# Nanobody substitutions at the β-sheet face of uL18

A phenylalanine on a β-strand of the target lay beneath both CDR1 and CDR3 of the starting nanobody. The target was the large ribosomal subunit protein uL18 from Gammaproteobacteria, possibly just one domain of it. All structures and effects of substitutions described here were inferred by computation, and none was measured.

Target sequence: MKHSSARERKVKKVRHRIAELGSLRLTVFRTPRHIYAQLFTADGSKVLTSASSVEKDVRKEIAAETSSGKINIAQKVGALLADRAKTLGIDRVAFDRSGYKFHGRVKALAEAVRENGVQC

Starting nanobody: DVQLVESGGGSVQAGGSLRLSCAASGRTSSIVAFAWFRQAPGKEREFVVAIDWSDGDASYADSVKGRFTISVDNAKDTVYLQMNSLKPEDTAVYYCAALASLPGTRLYQLYWGLGTQVTVSS

Here is the predicted structure of the unmutated complex.
């Protein structure tokens, strides 16, 4: 049975338009005690979702563990951001290092996002 | 909305000092953290320092440790960057950034100032 539908062609056109407007951006903001991740539009005008180590549920999970380092916390925040992004139908983002080197907590967060199904 | 205005930039000889200010206005009670970033001509923007607003703990980039000090004046909603022992490599536009919660949501938004120029001559 032949399957080249007009809907499939329209979906491809929409995806090409999104690529022309730019990628959704994942940014990181790091303080001594906390790490924050944000997903926003390419022009920075709208925050779509975020995750951070200051959230009550994240703090409770960390407190219940016998040992939690800053890398482990960054991994949890990355996984949480990825889950929230997927809930919005987002499976691909551009990672913006925001002036940080790609290692340590920043790397751990980005890898956790990737491991949880969001290409970055 | 949060607005950030930097000031205190200028020209100084190597070994000198400058103090930058970043005055916040608008929904300042929503701010959870401040940072300074810098960008030299032809280079990527670079992290300098961040501070937790409530606790005052700060972390510095290795290139500025021991020379730069961040401080906060909660009464004036102002963050300062004291820059000592300045080097030509510190020449850049310095940007203040603030992370603030959005009311009625779980979202955080990052706000940027317009920057202030620092030039260190040898």
């Amino acid at each position: 049975m032949k399957h080249s539908s007009a809907r499939e062609r329209k979906v491809k056109k929409v995806r090409h338009r999104i690529a022309e407007l730019g990628s959704l951006r994942l940014t990181v903001f790091r303080t001594p005690r906390h790490i924050y991740a944000q997903l926003f539009t390419a022009d920075g005008s709208k925050v779509l979702t975020s995750a951070s180590s200051v959230e009550k549920d994240v703090r409770k999970e960390i407190a219940a563990e016998t040992s939690s380092g800053k890398i482990n916390i960054a991994q949890k925040v990355g996984a949480l951001l990825a889950d929230r992004a997927k809930t919005l139908g987002i499976d691909r983002v551009a990672f913006d290092r925001s002036g940080y080197k790609f290692h340590g907590r920043v790397k751990a967060l980005a890898e956790a996002v990737r491991e949880n199904g969001v290409q970055c | 909305d949060v607005q950030l205005v930097e000031s205190g930039g200028g020209s100084v000889q190597a070994g000198g000092s400058l103090r930058l200010s970043c005055a916040a206005s608008g929904r300042t009670s929503s701010i959870v953290a401040f940072a300074w970033f810098r960008q030299a001509p032809g280079k990527e923007r670079e992290f300098v320092v961040a501070i937790d607003w409530s606790d005052g703990d700060a972390s510095y980039a290795d290139s500025v440790k021991g020379r730069f000090t961040i401080s906060v004046d909660n009464a004036k909603d102002t963050v300062y960057l004291q820059m000592n022992s300045l080097k030509p490599e510190d020449t850049a536009v310095y940007y203040c950034a603030a992370l603030a919660s959005l009311p009625g949501t779980r979202l955080y938004q990052l706000y940027w100032g317009l920057g202030t120029q620092v030039t260190v001559s040898s």

Residues are numbered sequentially along each chain, without an antibody numbering scheme. That phenylalanine, target F29, met binder A33, A35, L99 and L110. CDR2 lay against the target's T31, P32 and R33, while the framework reached target R97 through Y100. Each mutant was built on the best design so far and compared with it.

## Around target F29 and the neighboring loop

L99F, in CDR3, reduced predicted binding. The leucine had packed against target F29 and Y36, whereas the mutant could not be placed on the target with confidence. Phenylalanine is just as nonpolar, so its larger, rigid ring may have fitted poorly against these aromatics. Leucine was retained.

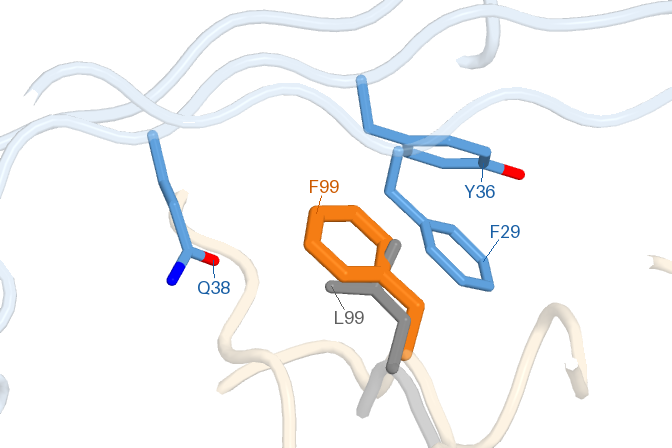
L99F beside target F29, Y36 and Q38, with the old side chain in gray, the new one in orange and target residues in blue. Here and below, any dashes link polar atoms that lie close in one sampled model; only those that persist from model to model count as bonds in the text.

With A50E in CDR2, predicted binding was sharply reduced. The alanine had only grazed target R30, T31 and P32, and the glutamate mutant had no reliable binding mode. The nearby arginine might have looked like a charge partner, but there may have been too little room for glutamate.

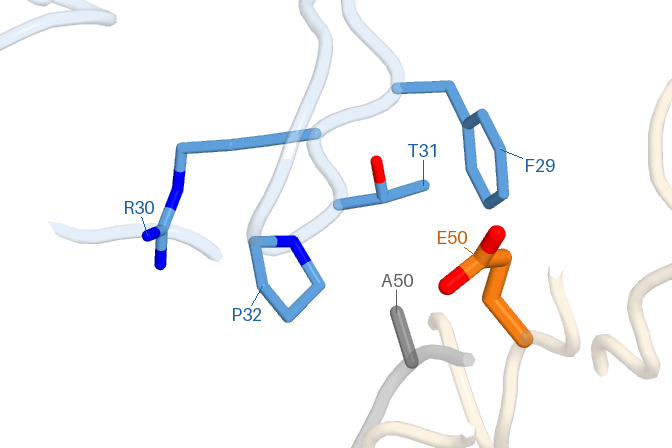
A50E with target F29, R30, T31 and P32.

A50L also caused a large reduction in predicted binding. Alanine's light touch on the same target stretch again gave way to an uncertain placement. Since a charged and a nonpolar replacement fared alike, size was the likelier problem, and A50 stayed.

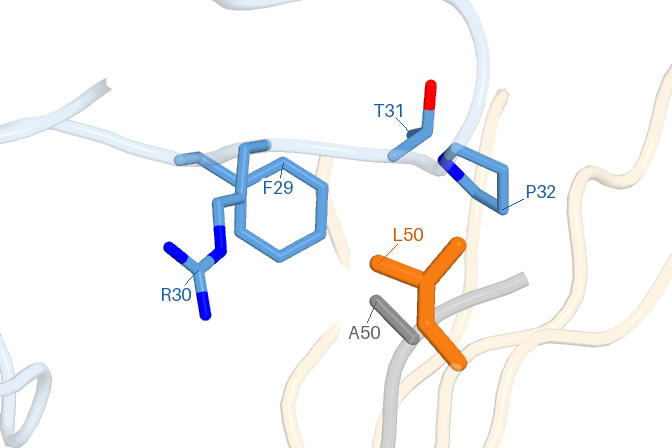
A50L with target F29, R30, T31 and P32.

Combining A33L in CDR1 with D55E in CDR2 greatly reduced predicted binding. Binder A33 had rested on target F29, and D55 had packed against target R33 and formed a salt bridge with it. No dependable complex emerged. Leucine could have crowded F29, or the longer acid could have shifted CDR2, but their effects could not be separated. Neither was kept.

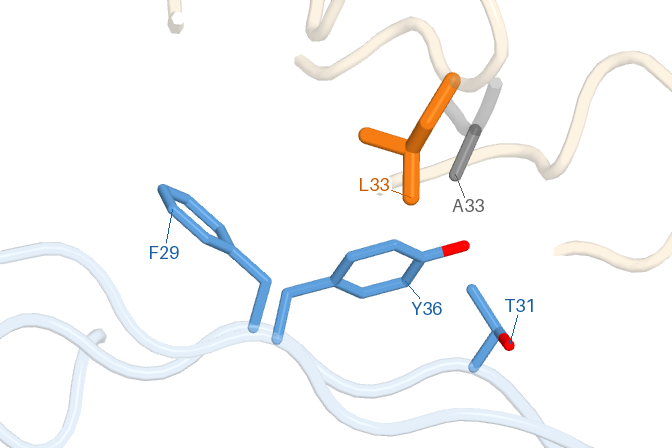
A33L with target F29, T31 and Y36.

## CDR3 and the edge of CDR2

L107A, in CDR3, left predicted binding essentially unchanged. Leucine had covered target V47 and T49; alanine reached only V47, and binder V32 also lost its packing on target Y36. The leucine's bulk apparently contributed little, though with no gain the substitution was not adopted.

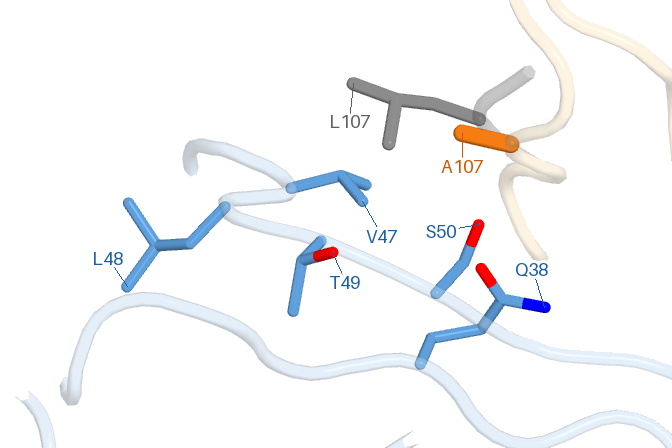
L107A with target Q38, V47, L48, T49 and S50.

Predicted binding was about the same after D57W in CDR2. Aspartate had packed on target P32, and tryptophan extended that contact to target R33. The position evidently had room for a large ring, but covering more surface brought no advantage, so aspartate remained.

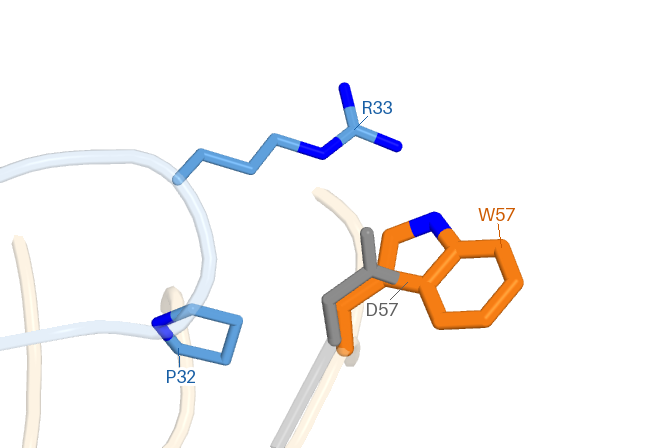
D57W with target P32 and R33.

The CDR3 substitution L110T improved predicted binding. Leucine had offered only packing on target F29. Threonine preserved it and hydrogen-bonded to target Q38 through both its backbone and its side chain, although binder V32 lost contact with target Y36. A methyl group and a hydroxyl plausibly suited this border between an aromatic ring and a polar amide. This mutant became the best design so far.

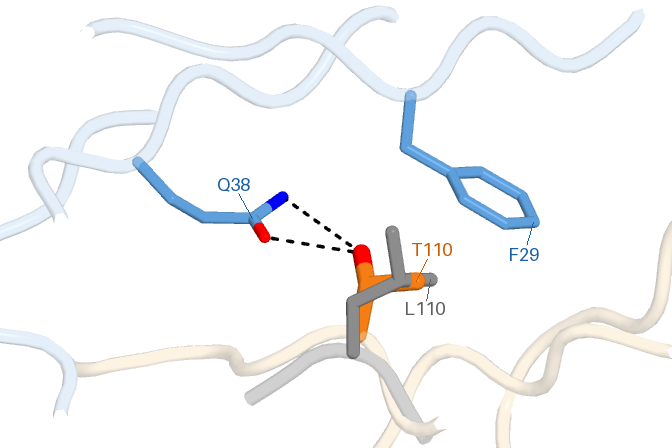
L110T with target F29 and Q38.

A100S, also in CDR3, made no appreciable difference to predicted binding. Neither alanine nor serine kept a consistent contact with the target, so the added hydroxyl seemingly had no partner there. It was not carried forward.

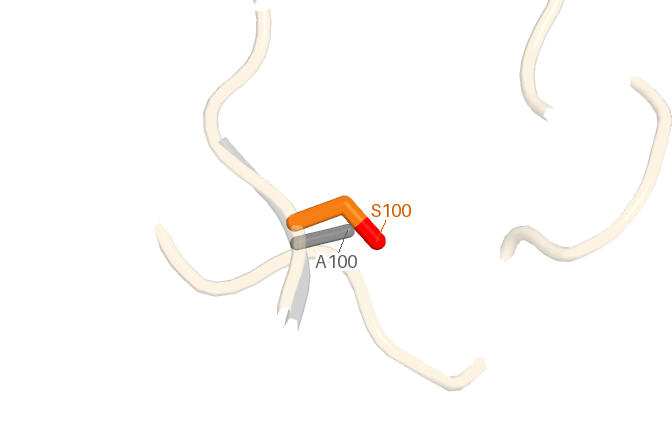
A100S, with no target residue close enough to be drawn.

T110W reduced predicted binding by a wide margin. Tryptophan packed against target F29, Y36, Q38 and V47, but threonine's hydrogen bonds to Q38 disappeared and the nanobody sat differently on the target. The ring was probably too large for the original arrangement, and its broader contact did not compensate. T110 was kept.

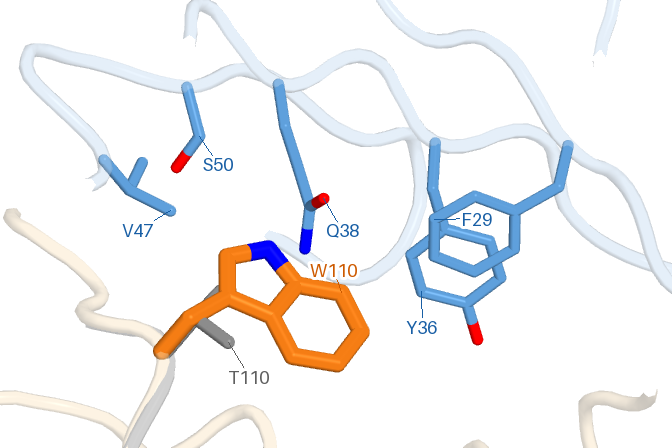
T110W with target F29, Y36, Q38, V47 and S50, the old binder overlaid on the new pose.

## CDR1 and CDR2 beside target T31, P32 and R33

Together, A33V in CDR1 and D52E in CDR2 strongly reduced predicted binding. Binder A33 had packed on target F29, and D52 had hydrogen-bonded to target T31; the mutant's position was too uncertain to assign new contacts. Both substitutions added bulk, and either could have disturbed a close fit. Alanine 33 had now been enlarged twice, but never alone. The pair was dropped.

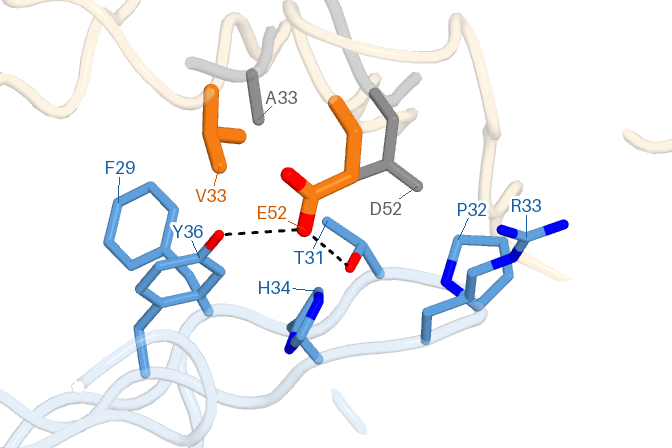
D52E and A33V with target F29, T31, P32, R33, H34 and Y36.

D57V improved predicted binding. In the design carrying T110, the aspartate had packed on target P32 and formed a salt bridge with target R33. Valine kept only the proline contact. A compact nonpolar side chain may have matched the proline ring better than either the acid or the bulky tryptophan, though the contacts alone did not explain the gain. V57 joined T110 in the best design so far.

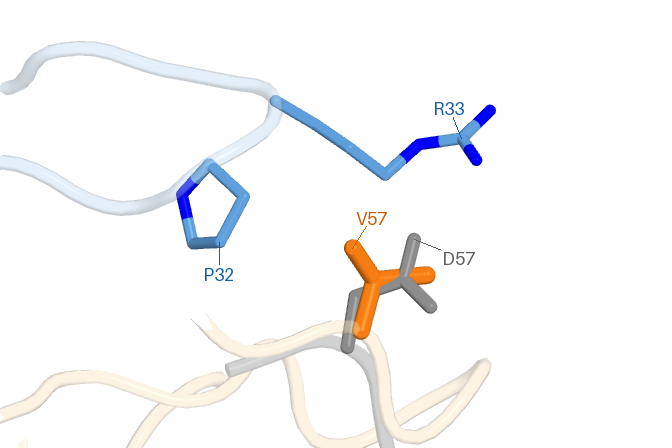
D57V with target P32 and R33.

At the next CDR2 position, A58L reduced predicted binding. Alanine and leucine each only brushed target P32, so the contacts offered no explanation. An effect on the binder's own shape was possible, and alanine was retained.

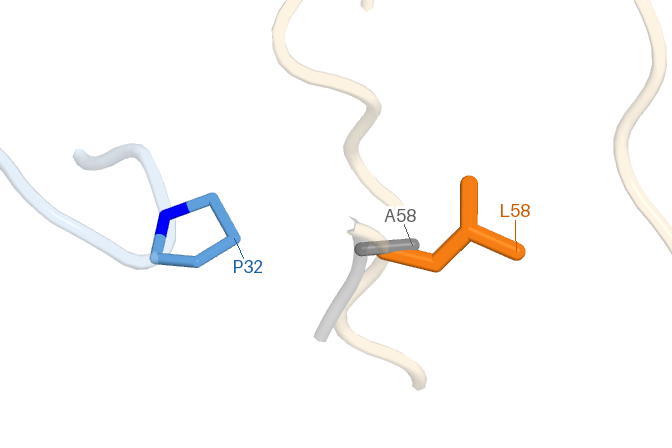
A58L with target P32.

D55T left predicted binding about where it had been. The aspartate's salt bridge to target R33 was replaced by a glancing contact from threonine. That charge pair seemed dispensable, perhaps because water competes well for charges at an interface edge. D55 nevertheless stayed, as nothing had been gained.

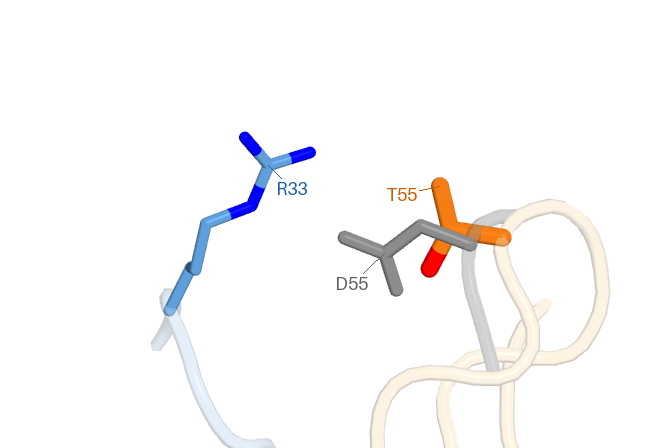
D55T with target R33.

Predicted binding was severely reduced by D52Y. In the best design so far, this aspartate made only faint contact with target T31, P32 and R33, yet the tyrosine mutant had no trustworthy docked position. Limited space or a role in shaping CDR2 could account for this, and either would also fit the earlier pair containing D52E. Aspartate was kept.

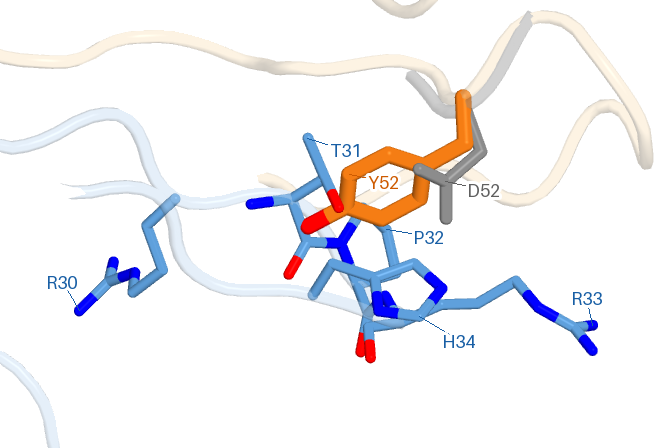
D52Y with target R30, T31, P32, R33 and H34, the mutant overlaid on the earlier design's pose.

## CDR3 along target G44 to S50

L107N and Q109R, made together in CDR3, improved predicted binding. Asparagine kept the leucine's packing on target V47, T49 and S50 and added hydrogen bonds to the backbone and side chain of S50. Arginine kept the glutamine's packing on target F40 and V47 and hydrogen-bonded to the backbone of target G44 and S45. Both thus appeared to satisfy exposed polar groups without giving up packing, although neither was tested alone. Both were carried forward.

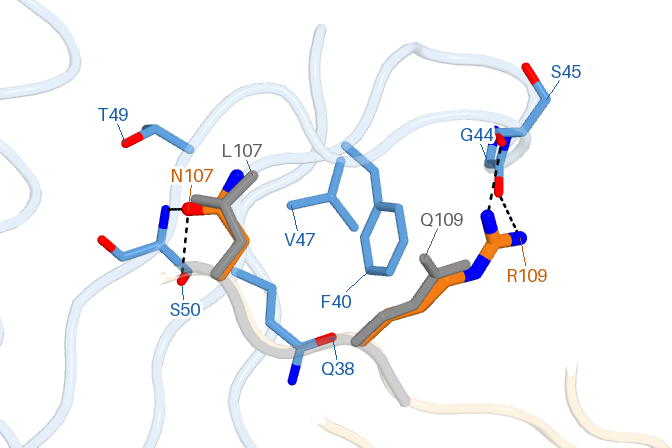
Q109R and L107N with target Q38, F40, G44, S45, V47, T49 and S50.

## The resulting complex

The best design overall carried D57V, L107N, Q109R and L110T. Its predicted binding was greatly improved over the start, and its interface was modelled with confidence.

Final nanobody: DVQLVESGGGSVQAGGSLRLSCAASGRTSSIVAFAWFRQAPGKEREFVVAIDWSDGVASYADSVKGRFTISVDNAKDTVYLQMNSLKPEDTAVYYCAALASLPGTRNYRTYWGLGTQVTVSS

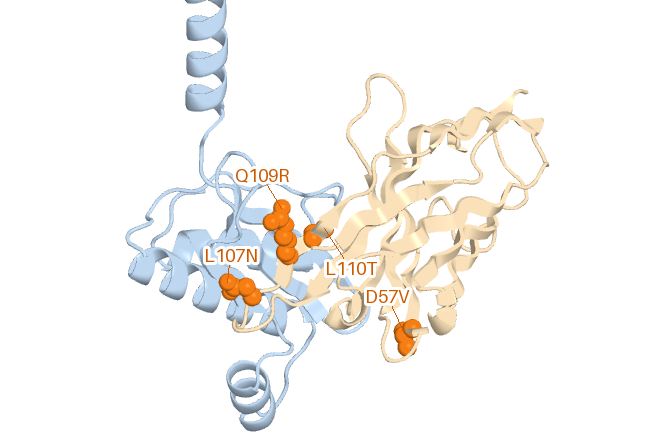
The whole final complex, with the target in pale blue, the binder in pale orange and side chains that differ from the start as orange spheres.

## What this target wants from a binder

The predictions favored a close fit over target F29, made by binder A33, A35, L99 and T110. Leucine was preferred to phenylalanine at 99, and a small polar side chain able to hydrogen-bond to target Q38 did best at 110. Further along the sheet, they favored binder N107 and R109 as a pair, combining packing with hydrogen bonds to target S50 and the G44–S45 backbone.

In CDR2, they favored compact, nonpolar valine at 57 against target P32, with A50, D52 and A58 left as they were. The salt bridge from binder D55 to target R33 appeared optional. Other contacts were present from start to finish but never tested: binder Y108 on target Y36, V54 and S50, and framework F37, E44 and F47 along target R97 to Y100.

The main thing to avoid was added bulk. Larger side chains at binder positions 50, 52, 58, 99 and 110 reduced predicted binding, as did both pairs that enlarged position 33. Even residues that scarcely touched the target could have little tolerance for growth, and the predictions favored well-matched shape and hydrogen bonding over simply covering more surface.